The target is a UPF0033 domain-containing protein from Euryarchaeota.

Target sequence: MYADKTVNCVGSCQSPMLLIQGEMAVLERGQVMQVTADRHDLVEAVRSWADENGHTIEEEHVASGVTTLIVRKGAAPAAKAT

Starting antibody Fv, with VH and VL each numbered sequentially: VH: QVQLQESGPGLVKPSETLSLTCTVSGFIVSDGHWHWVRQAPGKGLEWLGVITDSRMTIYNTPFTSRLTISVDTSKNQFSLKLSSVTAADTAVYYCAKFGTTDSAHWGQGTLVTVSS VL: EIVLTQSPDFQSVTPKEKVTITCRASQSVINFLHWYQQKPDQSPKLLIKHASTLESGIPSRFSGSGSGTDFTLTINSLEAEDAATYYCQQDFSVPETFGQGTKLEIK

Folding the sequences together gives this model.
């Protein structure tokens, strides 16, 4: 419904995780990004990425083979191992 | 179909700006996401950055202060400027259109030598 | 940054033999791992996308497997034209990264 940023990766979507990370980086803590995807591996990647970076998936909807995720930007980790 | 071709000077002096242009055919440049990758002689591939269809730029961390990627929609081109170059910037530079859902397209590569 | 480590760095192989190249990621990339072939003086060429999907026009002797952190490229009957350097590449996380490369030579 309402989101501060929207990433649409239904159909042909080049470099989806790059787009998702880039759009989240310009958001402030507590703002939300909507992600739409028609592939299960991308939905799982968004979940994994959000969890690793402290973001929360607040809503998930599936309709006609399209998953919509509402991802709220959390606090950046104070330190992380890479 | 989609074709990419790098152009620009093959020799750049230290401390100057390396400037390259990628000419795109078979695709409208404003609709794609465009990457620069380089390869130093005898070395592996290094991702430099991307410009998206919304003109968002993302640069690899070592290059954030020196790299600019831009698009010229009137010429169907995108470009790279890398400032303050040193011999460490000598490489073959590739422009590319790639991603996880599309086929990958690479330019032929152009060698840029940084030398006095 | 996700580091991709390939093994071996170099391999000399007789035609018709099976070749296996591995790529290990420093953290999970799920299936966002791709394989490229680069011949001398040429640009990289995509072989395998998303760990196991063969790119259109690539011979069926190439295959990929794995998920998470451990990935394998297999050439199931080496041809002379397969002499090249092979790179794995991940685009799960920024910056996108490549493995250090595996050079195959034909005996």
């Amino acid at each position: 419904m309402y989101a501060d940023k929207t990433v649409n990766c239904v159909g042909s979507c080049q470099s989806p995780m790059l787009l998702i990370q880039g759009e989240m980086a310009v958001l402030e803590r507590g703002q939300v990004m909507q992600v739409t995807a028609d592939r299960h591996d991308l939905v799982e990647a968004v979940r994994s990425w959000a969890d690793e970076n402290g973001h929360t998936i607040e809503e998930e909807h599936v309709a006609s083979g399209v998953t919509t995720l509402i991802v709220r930007k959390g606090a950046a980790p104070a330190a992380k191992a890479t | 179909q989609v074709q990419l071709q790098e152009s620009g000077p093959g020799l750049v002096k230290p401390s100057e700006t390396l400037s390259l242009t990628c000419t795109v055919s078979g695709f409208i440049v404003s609709d794609g996401h465009w990457h620069w990758v380089r390869q130093a002689p005898g070395k592996g591939l290094e991702w430099l950055g991307v410009i998206t269809d919304s003109r968002m730029t993302i640069y690899n961390t070592p290059f954030t202060s020196r790299l600019t990627i831009s698009v010229d929609t009137s010429k169907n081109q995108f470009s790279l400027k890398l400032s303050s170059v040193t011999a460490a910037d000598t490489a073959v530079y590739y422009c590319a259109k790639f991603g996880t859902t599309d086929s990958a397209h690479w330019g032929q590569g152009t060698l840029v030598t940084v030398s006095s | 940054e996700i580091v991709l480590t390939q093994s071996p760095d170099f391999q000399s192989v007789t035609p018709k033999e099976k070749v296996t190249i591995t790529c290990r990621a420093s953290q999970s990339v799920i299936n966002f791992l791709h394989w490229y072939q680069q011949k001398p003086d040429q640009s990289p060429k995509l072989l395998i996308k998303h760990a196991s999907t063969l790119e259109s026009g690539i011979p069926s002797r190439f295959s990929g497997s794995g998920s998470g952190t451990d990935f394998t490229l297999t050439i199931n009957s080496l041809e002379a034209e397969d002499a090249a350097t092979y790179y794995c590449q991940q685009d799960f996380s920024v910056p996108e990264t490549f493995g250090q490369g595996t050079k195959l030579e034909i005996k």

The structures and binding effects described here come from computational predictions, not from measurements.

## Step 1: VL F92→E

VL F92→E was predicted to be highly unfavorable for binding. In the starting design, this CDR-L3 phenylalanine rested against target helix residues M17 and A45, while its backbone hydrogen-bonded to Q21. The variant could not be placed on the target with confidence. Glutamate probably suits that nonpolar patch poorly, since it removes the ring and brings a charge that is costly to bury.

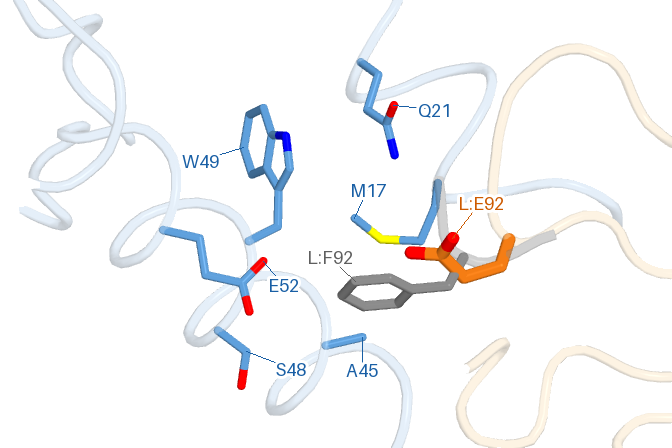
VL F92→E near target M17, Q21 and A45, with the old side chain in gray, the new one in orange and target residues in blue. In every panel, a dashed line is a polar contact in that particular model; only those that persist from model to model count as bonds in the text.

## Step 2: VH T52→D

With VH T52→D, the modelled interface was worse than that of the running best, still the starting design. This CDR-H2 threonine had touched target L19. Aspartate's position was uncertain, but trading a methyl group for a charge would plausibly make a poorer neighbor for leucine.

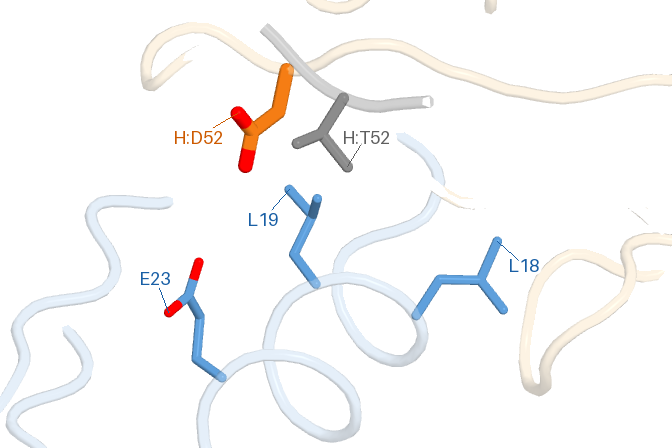
VH T52→D beside target L18, L19 and E23.

## Step 3: VH F98→L + VL I30→Y + VL F32→D

Given VH F98→L + VL I30→Y + VL F32→D, predicted binding dropped sharply. VH F98 had made a backbone hydrogen bond to target Q14. In CDR-L1, I30 had touched target A45, and F32 had covered M17, L42 and A45. No reliable complex emerged. Putting aspartate against that hydrophobic cluster is a natural suspect, though the three effects cannot be separated.

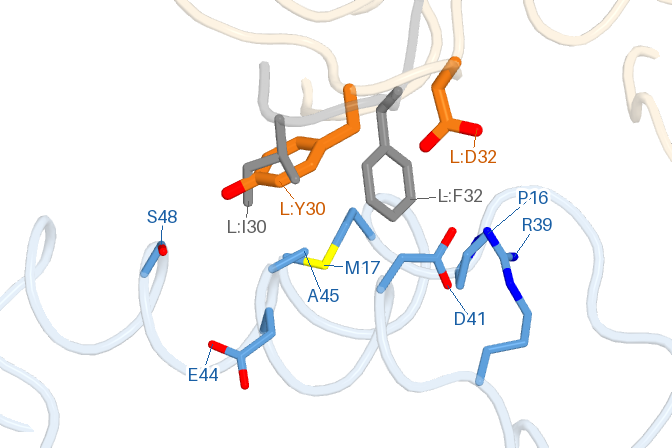
VL F32→D and VL I30→Y near target M17, D41, E44 and A45.

## Step 4: VH T101→L

The VH T101→L variant was expected to bind more weakly. From CDR-H3, threonine had leaned on target C13 and hydrogen-bonded to its backbone. Leucine's placement was unresolved, but its side chain cannot form hydrogen bonds, suggesting that this target loop prefers a polar partner.

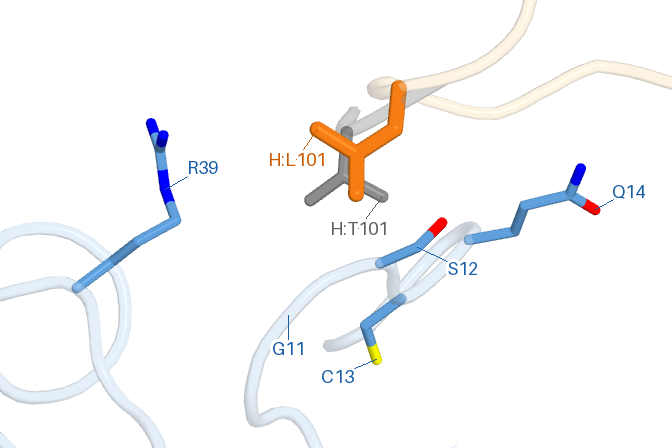
VH T101→L alongside target S12, C13, Q14 and R39.

## Step 5: VL V94→N

Applied to the running best, VL V94→N disfavored modelled binding. This CDR-L3 valine had contacted target L18, with a backbone hydrogen bond to Q21. The new contacts were unclear. Asparagine could in principle keep the backbone bond, so a poorer hydrophobic match to L18 is the likelier cause.

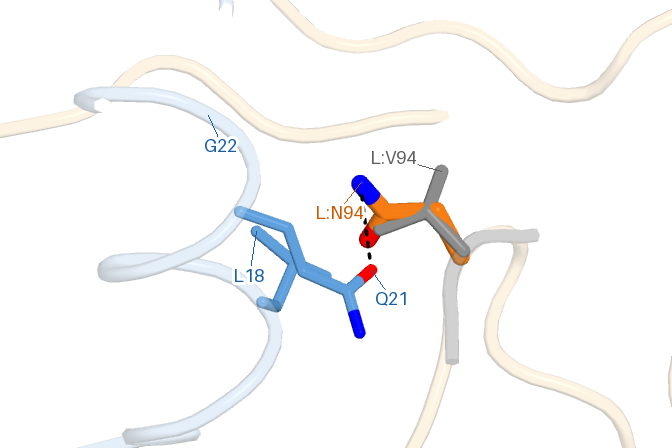
VL V94→N with target L18, Q21 and G22.

## Step 6: VL F32→W

Owing to VL F32→W, the predicted complex weakened. Phenylalanine had nestled among target M17, L42 and A45, whereas the tryptophan variant found no convincing fit. Both residues are aromatic, so the larger ring may simply be too bulky for the space.

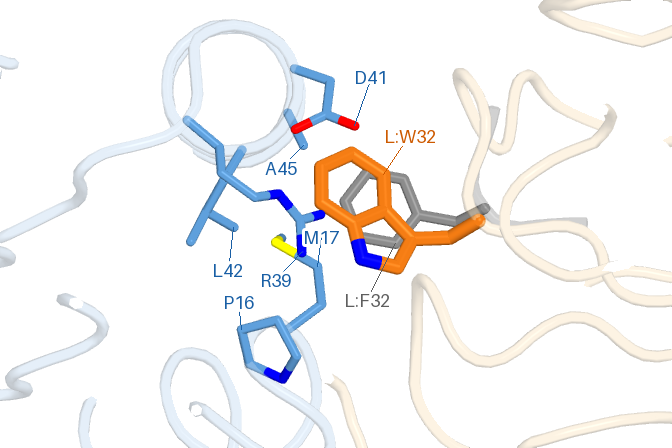
VL F32→W, laid onto the earlier design's pose, near target M17, L42 and A45.

## Step 7: VH V50→Y

VH V50→Y was computed to be unfavorable. This CDR-H2 valine had helped surround target L18, together with VH W47, VH I58, VL V94 and VL E96. The variant's geometry was uncertain, but a tyrosine could easily overcrowd such a closely shared site.

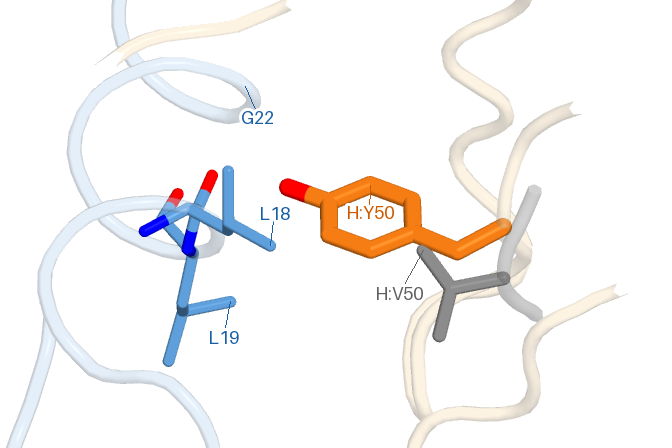
VH V50→Y next to target L18, L19 and G22.

## Step 8: VL I30→L

The predicted interface for VL I30→L was worse than that of the running best. Isoleucine had sat against target A45, and leucine could not be positioned reliably. The two differ only in branching, so shape may matter, but the contacts do not explain the loss.

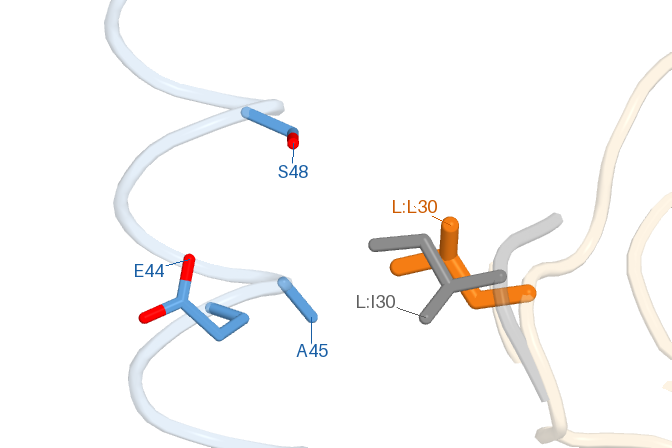
VL I30→L beside target E44, A45 and S48.

## Step 9: VH T100→V + VL F92→L + VL V94→D

With VH T100→V + VL F92→L + VL V94→D, modelled binding fell steeply. VH T100 had only grazed target C13, S15 and P16, while the two VL residues had covered M17, A45 and L18. No dependable arrangement was found. Losing the ring and placing a charge near L18 could both have hurt, though none of these mutations was tested alone.

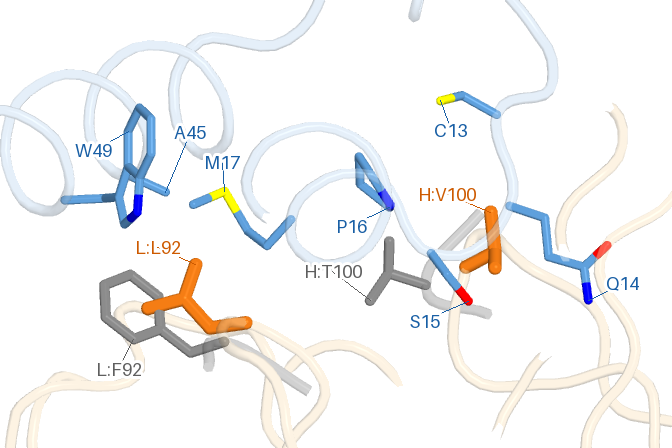
VL F92→L and VH T100→V, laid onto the earlier design's pose, near target C13, P16, M17 and A45.

## Step 10: VH M56→E

The VH M56→E variant was predicted to bind more weakly. This CDR-H2 methionine had stretched across target L19, G22 and E23. Where glutamate would settle was unclear, but it offers less nonpolar surface and might be repelled by E23.

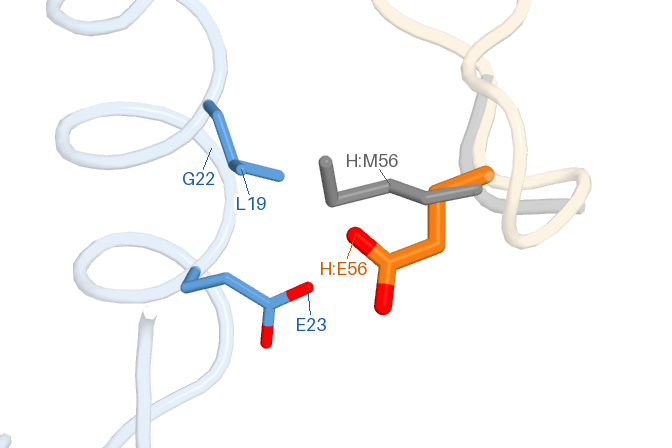
VH M56→E with target L19, G22 and E23.

## Step 11: VH D102→Q

Applied to the running best, VH D102→Q disfavored predicted binding. The CDR-H3 aspartate had hydrogen-bonded to target S12. The longer, neutral glutamine may not reproduce that arrangement, although the variant's structure was too uncertain to confirm this.

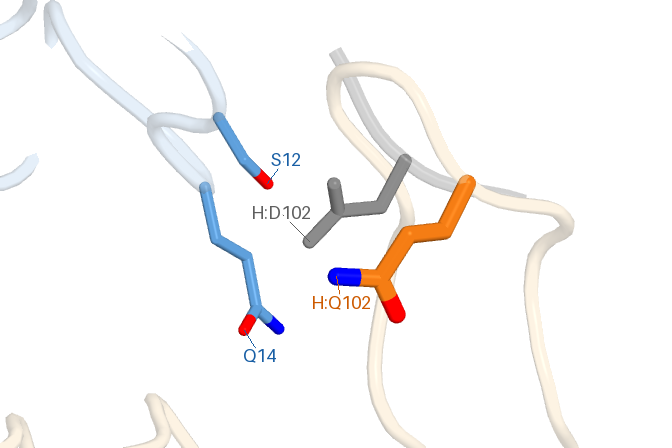
VH D102→Q, laid onto the earlier design's pose, near target S12 and Q14.

## Step 12: VH D102→Q + VL N31→P + VL F92→M

With VH D102→Q + VL N31→P + VL F92→M, the modelled complex weakened. Its contacts could not be assigned confidently. VL N31 had hydrogen-bonded to target D41, a role proline's side chain cannot fill, and methionine replaced the ring facing target M17 and A45. Since VH D102→Q was already unfavorable alone, the effect of either VL mutation remained unknown.

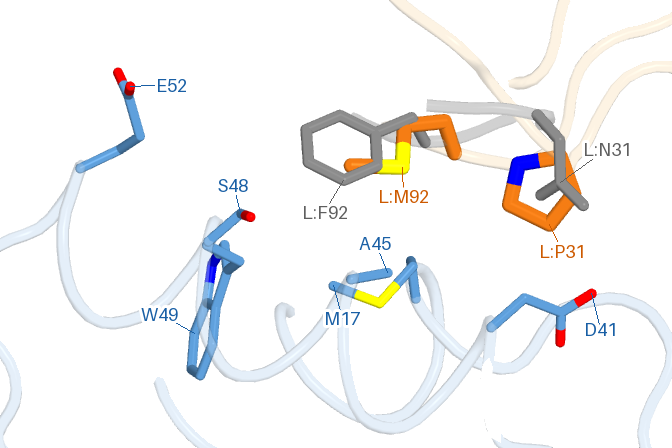
VL F92→M and VL N31→P near target M17, D41, A45 and W49.

## Step 13: VH T101→D

VH T101→D was predicted to be favorable, and the variant replaced the starting design as the running best. Like threonine, aspartate lay against target C13 and hydrogen-bonded to its backbone. Elsewhere, VH W47 lost contact with target L18, and VH D102 lost its bond to target S12.

Those contacts do not account for the gain. Attraction to the nearby target R39 is one possibility, and a preference for polar groups here would also fit leucine's poor showing.

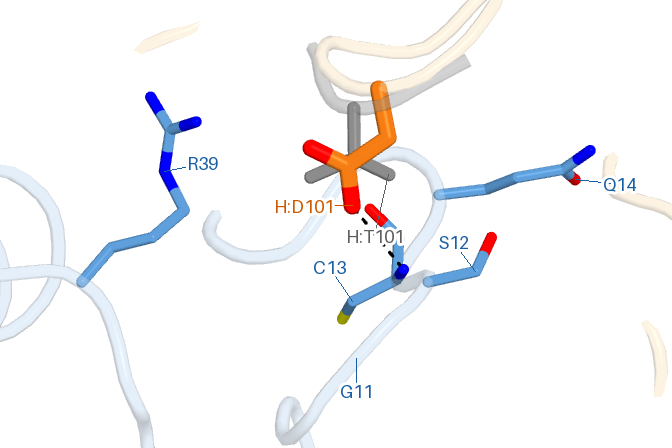
VH T101→D alongside target S12, C13, Q14 and R39.

## Step 14: VH T100→D

The computed interface for VH T100→D was about equal to that of the running best, and the mutation was not kept. Threonine had only brushed target S15 and P16, and aspartate made no consistent contact. There was apparently little to lose at this position, and the added charge found no partner.

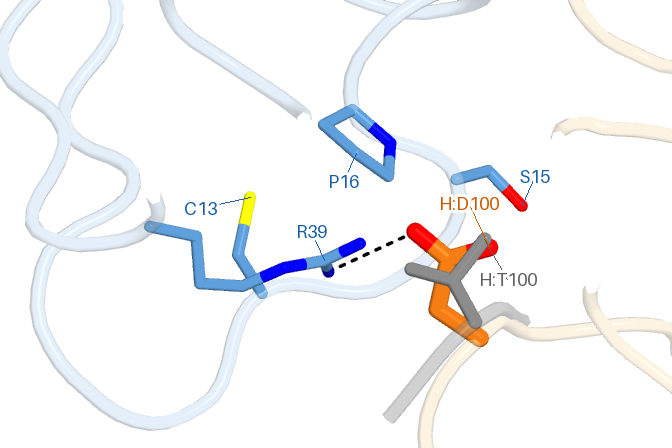
VH T100→D near target C13, S15, P16 and R39.

## Step 15: VH H33→Q + VL I30→H + VL D91→I

Given VH H33→Q + VL I30→H + VL D91→I, predicted binding dropped far below the running best. VH H33 had contacted target Q14 and L19, VL I30 had met E44 and A45, and VL D91 had skimmed M17. The variant had no trustworthy binding geometry. Every replacement of VL I30 so far had accompanied a loss, but either of the other mutations could have contributed here.

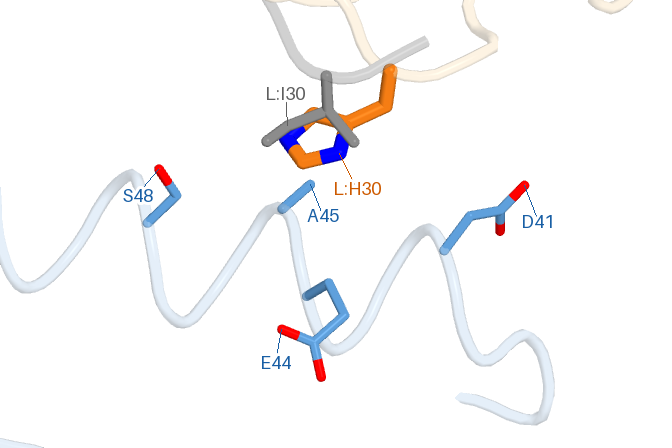
VL I30→H beside target D41, E44, A45 and S48.

## Step 16: VL E96→Y

All told, the VL E96→Y variant was expected to bind more strongly, and it became the running best, with VH D101 retained. The CDR-L3 glutamate had made only glancing contact with target L18, and tyrosine lightly touched S15 and L18. Meanwhile, VL F92 gained a contact with target S48, and VH H33 lost one with target L19.

With so little direct contact, the benefit may have come from removing a charge beside a hydrophobic residue, or from a small shift in how the antibody sat.

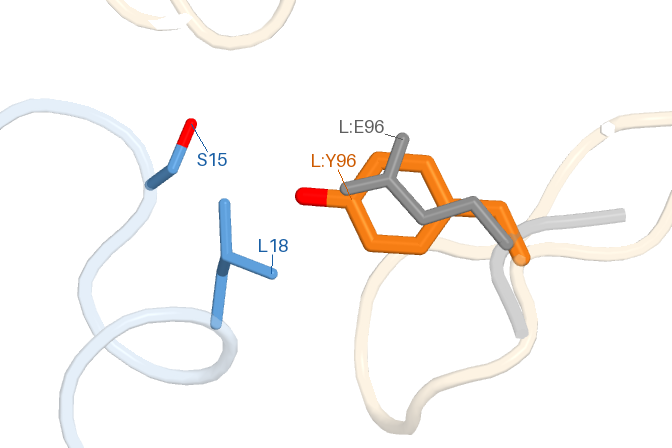
VL E96→Y with target S15 and L18.

## Step 17: VH H33→I + VH D101→E + VL S93→E

Applied to the running best, VH H33→I + VH D101→E + VL S93→E favored predicted binding, and all three mutations were kept. In CDR-H1, isoleucine preserved histidine's contact with target Q14 but gave up the hydrogen bond to its backbone. VH D101 had by now only a faint contact with target C13, whereas the longer glutamate lay along Q14 and P16 and formed a salt bridge with R39. VL S93 had hydrogen-bonded to target Q21; its glutamate replacement rested on Q21 and formed a salt bridge with K80.

Pairing acids with two basic target loop residues is a plausible source of the gain, though no single mutation can take the credit.

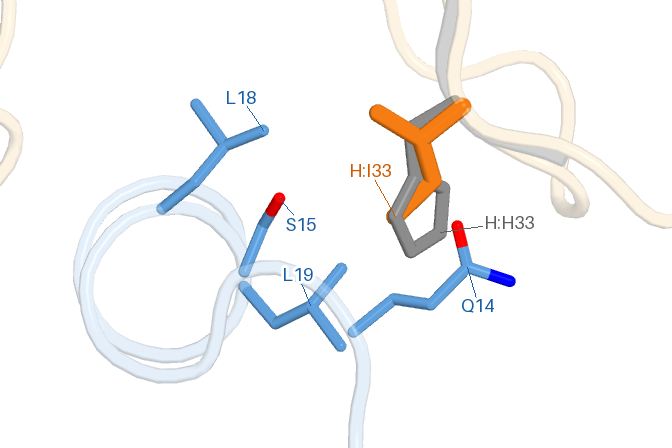
VH H33→I near target Q14, S15, L18 and L19.

## The final design

The step 17 variant was the best overall, with far better predicted binding than the start. Its net mutations were VH H33→I + VH T101→E + VL S93→E + VL E96→Y.

Final sequence: VH: QVQLQESGPGLVKPSETLSLTCTVSGFIVSDGIWHWVRQAPGKGLEWLGVITDSRMTIYNTPFTSRLTISVDTSKNQFSLKLSSVTAADTAVYYCAKFGTEDSAHWGQGTLVTVSS VL: EIVLTQSPDFQSVTPKEKVTITCRASQSVINFLHWYQQKPDQSPKLLIKHASTLESGIPSRFSGSGSGTDFTLTINSLEAEDAATYYCQQDFEVPYTFGQGTKLEIK

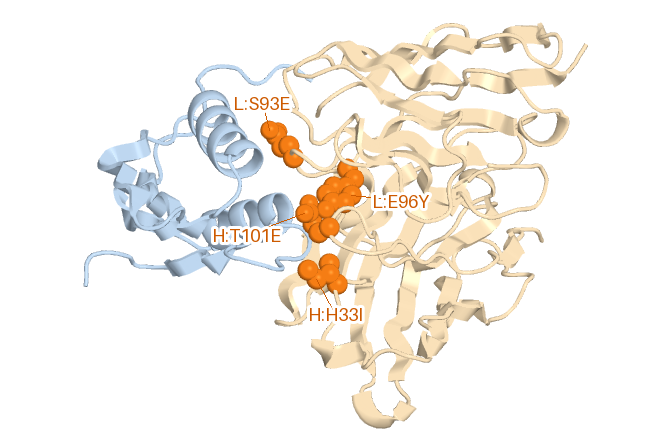
The whole final complex, with the target in pale blue, the binder in pale orange and side chains that differ from the start as orange spheres.

## What this target wants

The predictions favor closely fitted hydrophobic side chains against the target's helices. In the final model, VL F32 covered target M17, L42 and A45, VL F92 met A45, S48 and W49, and VL I30 lay against E44 and A45. VH V50 and VH I58 flanked target L18, VH M56 touched G22, and VH I33 rested on the loop residue Q14.

Around that core, they favor polar partners: VL N31 for target D41, the VL V94 backbone for target Q21, and glutamates at VH 101 and VL 93 to reach target R39 and K80, although those glutamates were only tested together with VH I33. At VL 96, tyrosine was preferred to glutamate.

They argue against adding charged or strongly polar groups at the nonpolar contacts of VL 92, VL 94, VH 52 and VH 56, and against extra bulk at VL 32 or VH 50. Leucine was a poor substitute at both VL 30 and VH 101, as was glutamine at VH 102. Added acids appear best placed where they can reach a basic target residue while leaving the hydrophobic contacts intact.